# Shaping a nanobody against a Gat-family PTS IIB protein

Our target was a Gat-family IIB component of a sugar phosphotransferase system (PTS) from Bacillales.

Target sequence: MKKVLVICGTGIATSTVIMNKLKEFFAEKQMQVQLDQSKVSDILSVGNDYDLIVSTTIVPPTIKTKVVNAIPLLTGVGKEKVFNDILEALK

Starting nanobody: EVQLVESGGGVVQPGGSLRLSCAASGFIISNYINYWYRQAAGIERELIASIDADGVTQYVDSVKGRFTISRDNSENTMYLQMNSLRAEDTGLYYCAALVFDPSRGRFKLYWGQGTLVTVSS

Structure prediction before any mutation:
Amino acid sequence: MKKVLVICGTGIATSTVIMNKLKEFFAEKQMQVQLDQSKVSDILSVGNDYDLIVSTTIVPPTIKTKVVNAIPLLTGVGKEKVFNDILEALK
Amino acid sequence: EVQLVESGGGVVQPGGSLRLSCAASGFIISNYINYWYRQAAGIERELIASIDADGVTQYVDSVKGRFTISRDNSENTMYLQMNSLRAEDTGLYYCAALVFDPSRGRFKLYWGQGTLVTVSS
């Protein structure tokens, strides 16, 4: 099972929006994905345990996990590219 | 109305320093995540630094240790202190903020107009 971590710096409501959009997306694609959320301040302890990070901010370079920009999921502009990048990263 | 205005760009020699400012109006800058991006000629705009609502900062590896993002909440202004500048730092620098737009019921990424930084010998 693939594990995805959502990182957001604008508070819990923003992370909830991203989480819900990703849950809907993975359900539409019939993919079972473990989806977690965290603050960027906690990422160093757990970030490398994930297959993908979806983030509204810069992830520290010591984290090797691939990062996809989540801002388009909040704004709606360019969201299709973000979803395609997520699919590619989880192959 | 939400507005961001950058200033402080200029021409500087390698090894020099500049401080960029991003003055915000129409929203409280500390309530949202704020960003610095840069764009070199012929390259896509690159996120280089961020500061979140809790004041936590992050930097891309190429600027870490040389650039410092900060905010003065009493002036509603964000800064980028750029030290040890290199030729590859040349570009147009933008501030941005991810702000909730209640009229649309969603977030919008707002941009300044950019301030030019030229690092040349």

Numbering ran sequentially along each chain, without an antibody scheme. The site spanned the target's loops around G9 and T57, with K39 and helical residues such as V40, I71 and L74. All the structures and binding effects here were computed, and none was tested experimentally.

## 1. Y32→W/N34→L/R106→E

Our first baseline was the starting nanobody. Its Y32 and N34 had no steady target contact, and R106 grazed target L74 and T75. The mutations left predicted binding neither tighter nor looser, so the baseline stood. W32 brushed target T10, L34 stayed out of contact and E106 remained marginal, which may explain the indifference.

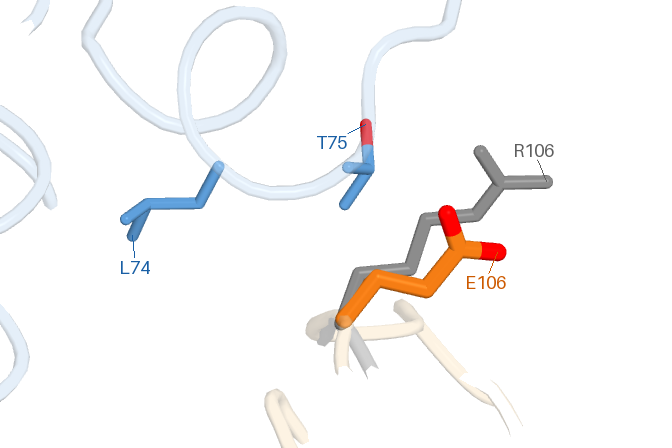
R106→E by target L74 and T75, with the old side chain gray, the new orange and target residues blue. In every panel, a dashed line is a polar contact in that particular model; the text follows the consensus of the predictions, so the two can differ.

## 2. L98→T

In CDR3, L98 rested against target I71. With threonine, predicted affinity was lower, and the mutation was dropped. The complex could not be modeled reliably, so lost hydrophobic contact in this setting was only a guess.

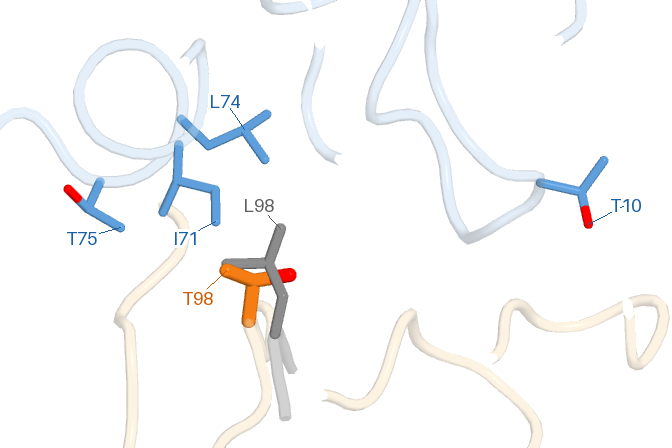
L98→T near target I71 and L74.

## 3. I33→D/V56→E/Y59→K

I33 in CDR1 lay against target G9, T10 and T57, while CDR2's V56 and Y59 skimmed target V40 and I58, respectively. The modeled complex bound far more tightly, and this variant became the baseline.

D33 hydrogen-bonded to the backbone of target T10 and G11, and E56 to target S41; K59 stayed peripheral. Nearby, binder N31 gained a backbone hydrogen bond with target I12, and binder D52 bonded to target T10. A carboxylate suits a loop offering backbone NH groups, so D33 was a plausible contributor, though it was never tested alone.

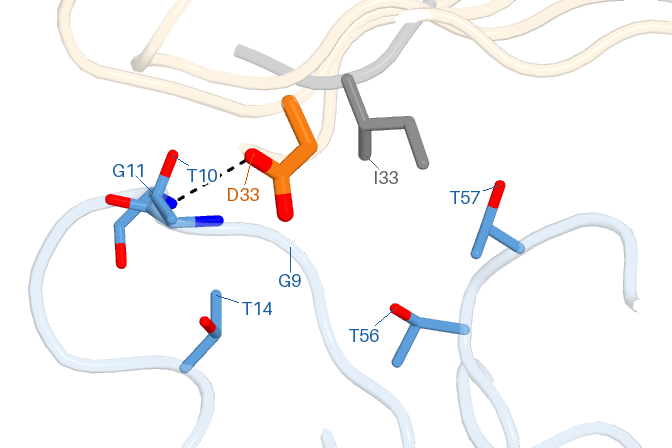
I33→D beside target G9, T10 and G11.

## 4. S50→T/A53→Y/E56→T

These CDR2 residues all made hydrogen bonds: S50 to target T57, A53 through its backbone to target T10, and E56 to target S41. The mutations were expected to weaken binding greatly and were discarded. No dependable structure emerged; crowding at 50 or 53, or shorter reach at 56, could have been responsible.

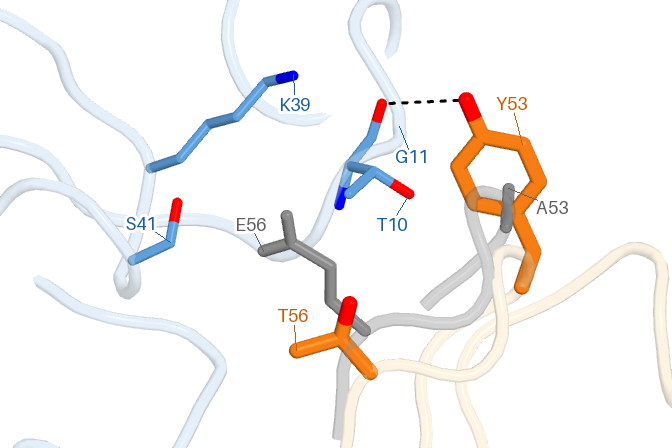
A53→Y and E56→T with target T10, K39 and S41.

## 5. N31→S/L98→T/R106→G/K108→G

N31 shared a backbone hydrogen bond with target I12, and L98 touched target I71 and L74. R106 and K108 sat at the fringe, by target T75. This variant outperformed the baseline in predicted binding and replaced it.

S31 and T98 kept their predecessors' contacts, G106 made no steady contact, and binder F107 lost its contact with target T14 and its backbone bond to target L74. None of that explained the gain. Notice that L98→T had hurt alone: either its context mattered or its companions outweighed it.

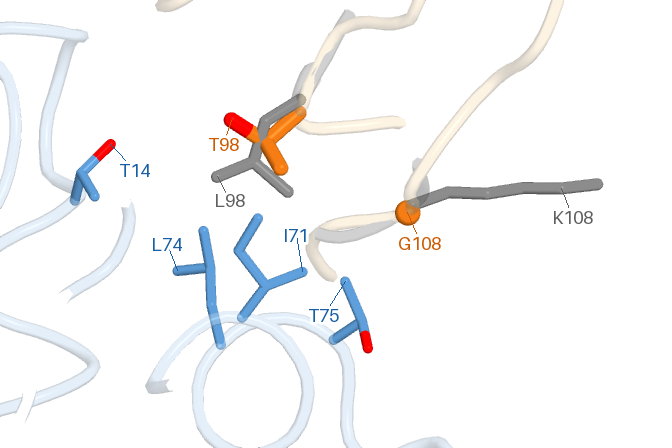
L98→T and K108→G near target I71, L74 and T75.

## 6. Y32→N/Y35→F/D52→Y/E56→D

Y32 lightly touched target G11 and I12. Binder Y35, D52 and E56 hydrogen-bonded to the target's T56 backbone, T10 and S41, respectively. Together, the mutations made a much looser binder in the prediction, and the baseline stayed. The geometry was uncertain, but lost hydrogen bonds or bulk at 52 were reasonable suspects.

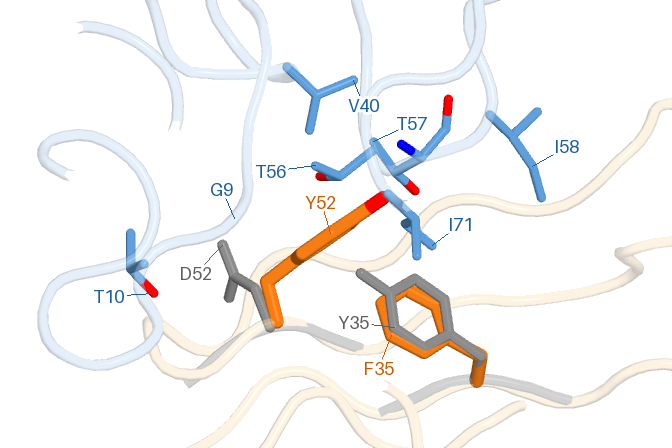
D52→Y and Y35→F with target G9, T10, T56 and I71.

## 7. F107→Q

The ring of F107, in CDR3, nestled against target A13, V17 and L74. Predicted affinity was far lower with glutamine, so phenylalanine stayed. Q107 kept target L74 and hydrogen-bonded to target T14, but left A13 and V17. Apparently a polar bond could not repay the loss of hydrophobic packing.

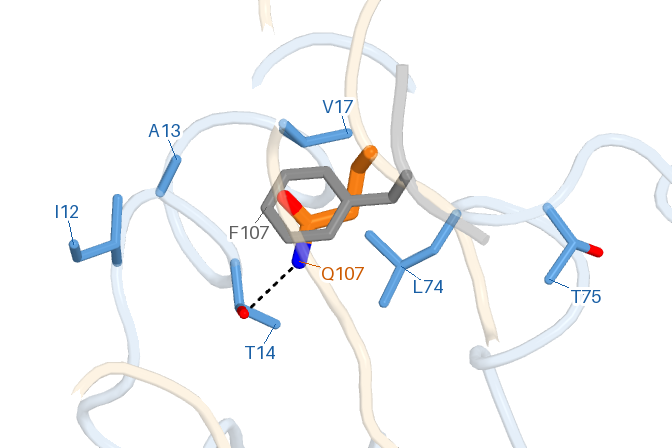
F107→Q among target A13, T14, V17 and L74.

## 8. D52→L/Q58→E/K59→Y

Back in CDR2, D52 bonded to target T10, Q58 met target V40, and K59 grazed target I58. The modeled complex bound much less tightly, and the variant was set aside. L52 still fitted against the target loop, without the hydrogen bond, while E58 touched target V40 and I58. Losing that bond, or putting charge beside hydrophobic residues, may have been costly.

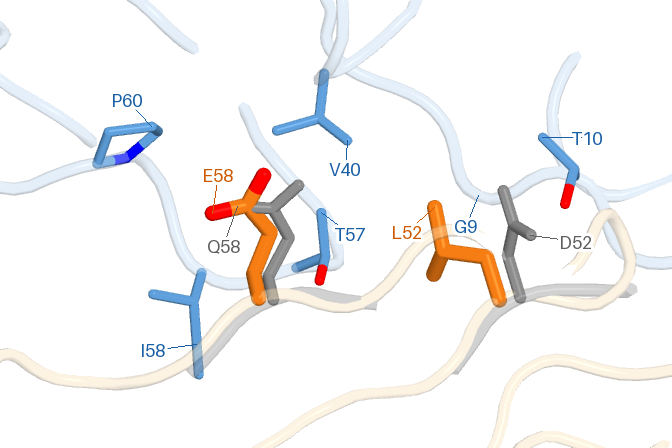
D52→L and Q58→E with target T10, V40 and I58.

## 9. D33→I/E56→V/G108→K

D33 held the backbone of target T10 and G11, E56 bonded to target S41, and G108 skimmed target T75. Restoring the starting residues was expected to weaken binding sharply, so the baseline remained. I33 kept only target G9, V56 had no steady contact, and binder F107 lost target A13 and V17. This supported the acidic pair's value without separating the three mutations.

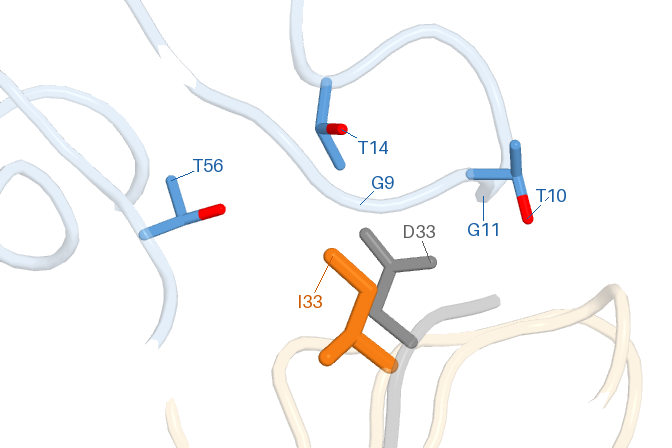
D33→I beside target G9, T10 and G11.

## 10. Q58→V

Q58 leaned on target V40. The valine variant was predicted to outperform the baseline and was carried forward. V58 touched both V40 and I58 on the target, and a compact nonpolar side chain probably matched that pair better than a flexible amide.

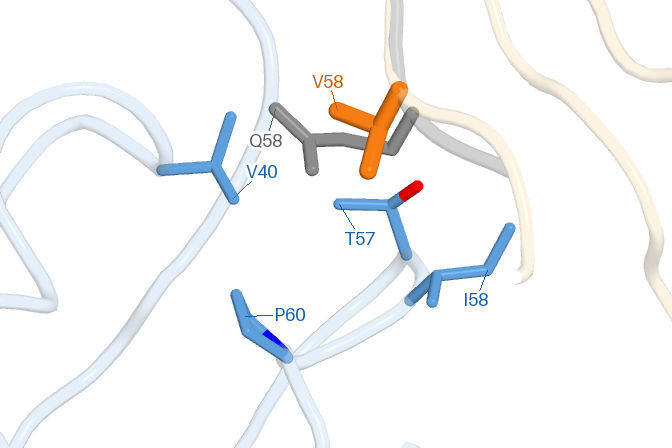
Q58→V near target V40 and I58.

## 11. Y32→S

Y32 made only glancing contact with target G11 and I12. Serine made the binder far looser by prediction and was not kept. S32 had no steady target contact, but so small a loss hardly explained the result. Perhaps the ring supported the shape of CDR1, as tryptophan might have in the first variant.

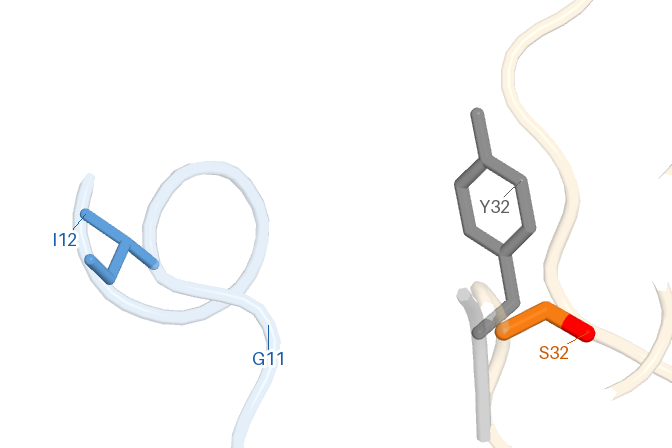
Y32→S by target G11 and I12.

## 12. S50→G

S50 hydrogen-bonded to target T57. Computed affinity was far lower with glycine, and serine stayed. There was no trustworthy model to inspect, but removing the hydroxyl presumably cost that bond and may have loosened the backbone.

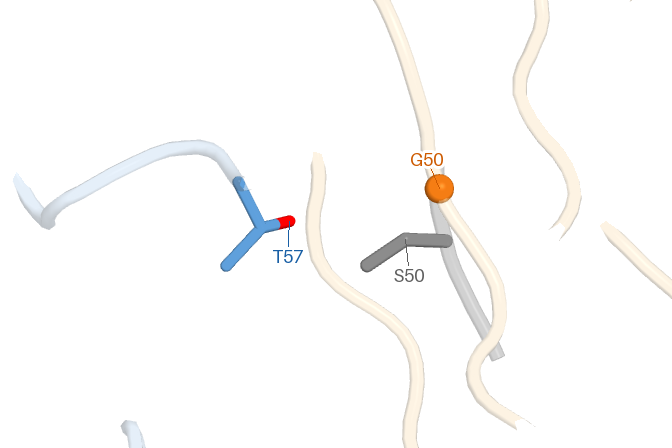
S50→G opposite target T57.

## 13. S31→R/V58→Q/T98→L

S31 engaged target I12, V58 covered target V40 and I58, and T98 met target I71 and L74. The modeled complex bound less tightly, leaving the baseline in place. All three replacements kept those partners, and binder Y35 even regained a bond to the target T56 backbone. The contacts gave no clear cause, although undoing Q58→V plausibly contributed.

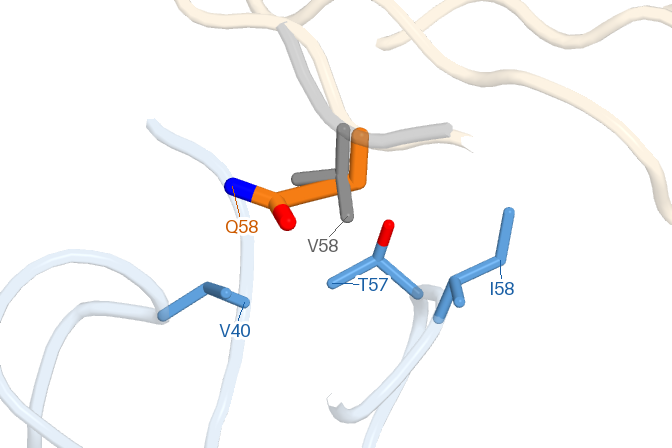
V58→Q near target V40, T57 and I58.

## 14. Y35→W/D52→Y/F107→M/L109→F

Y35 touched target I71, D52 bonded to target T10, F107 covered the patch around target V17, and L109 brushed target I71 and T75. The mutations were expected to weaken binding severely and were dropped. The binder could not be placed with confidence; three larger side chains and the loss of F107's ring may have spoiled the fit.

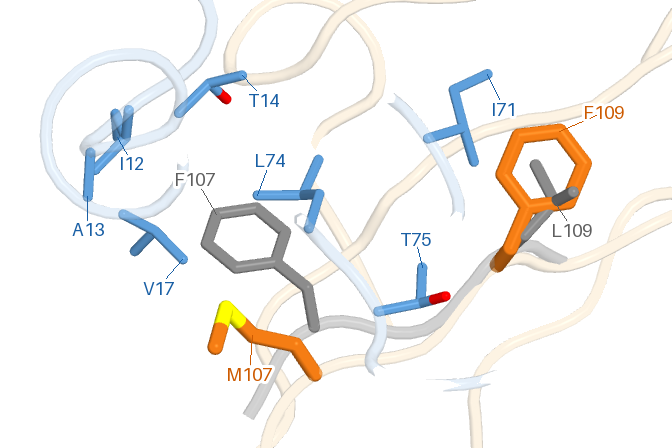
F107→M and L109→F with target A13, V17, I71 and L74.

## 15. Y32→W/V58→Q/G108→R

Y32 grazed target G11 and I12, V58 rested on target V40 and I58, and G108 skimmed target T75. In predicted binding, this variant fell far short of the baseline, which stood. Q58 and R108 kept the same partners, but W32 had no steady contact. Binder S31 lost target I12, and D33 lost its bond to target G11, suggesting that the combination disturbed CDR1.

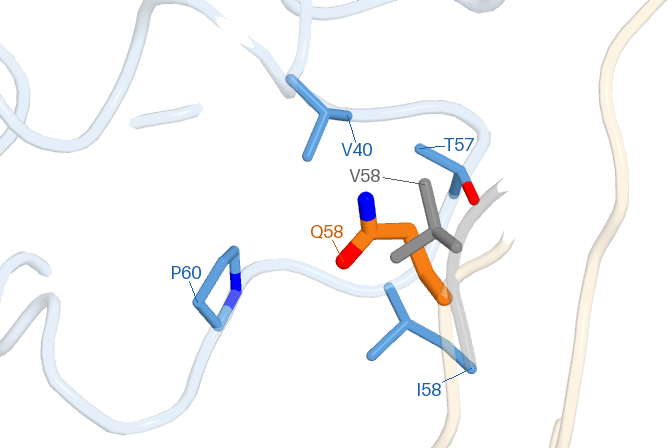
V58→Q with target V40, I58 and P60.

## 16. S50→R

The small S50 side chain bonded to target T57. Arginine was predicted to make a much looser binder and was rejected. No reliable arrangement emerged, but arginine was probably too large. Alongside glycine, this suggested a need for both small size and a hydroxyl.

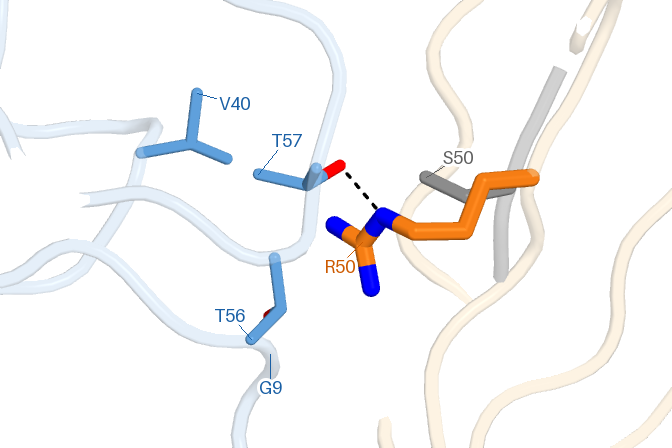
S50→R near target G9, V40, T56 and T57.

## 17. A53→T

A53 sat against target T10 and bonded to it through its own backbone. The modeled threonine complex bound far less tightly, so alanine stayed. T53 added hydrogen bonds to target T10, but binder D52 lost its bond there and S31 lost target I12. The local gain seemed to come at the neighbors' expense.

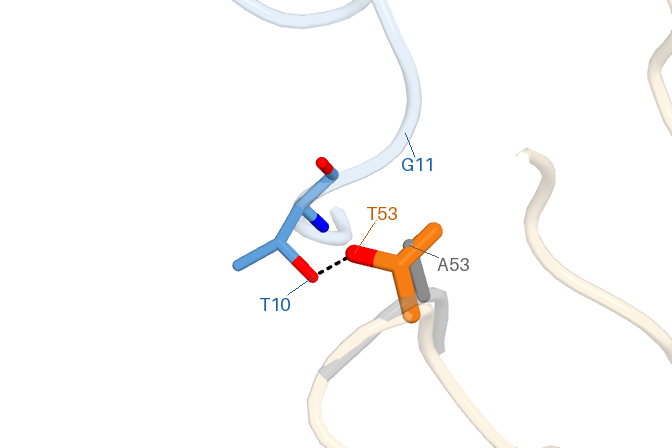
A53→T beside target T10 and G11.

## What this target wanted

The best design was variant 10, carrying N31→S/I33→D/V56→E/Q58→V/Y59→K/L98→T/R106→G/K108→G. It was predicted to bind far better than the start, with a confidently modeled interface.

Final sequence: EVQLVESGGGVVQPGGSLRLSCAASGFIISSYDNYWYRQAAGIERELIASIDADGETVKVDSVKGRFTISRDNSENTMYLQMNSLRAEDTGLYYCAATVFDPSRGGFGLYWGQGTLVTVSS

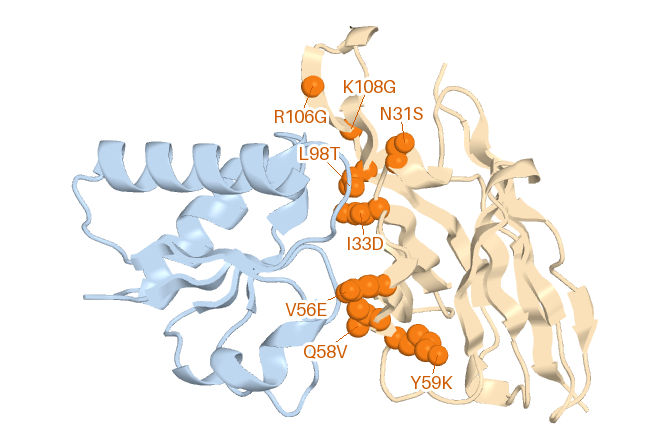
The final complex, with the target pale blue, the binder pale orange and mutated side chains as orange spheres.

So what did the predictions favor? First, a polar grip on the target's G9–I12 loop, through binder aspartates at 33 and 52, the backbone at 31, and a small alanine at 53. Beside these, binder S50 bonded to target T57, and in the final model D54 and E56 formed salt bridges with target K39.

Second, they favored nonpolar packing on the flanks: binder V58 on target V40 and I58, and aromatic F107 on target A13, V17 and L74. Binder Y35 and T98 covered target I71, while framework L47 and V60 met target I58.

They argued against shrinking Y32, replacing S50, enlarging A53 or making position 107 polar, even where the replacement brought a new hydrogen bond.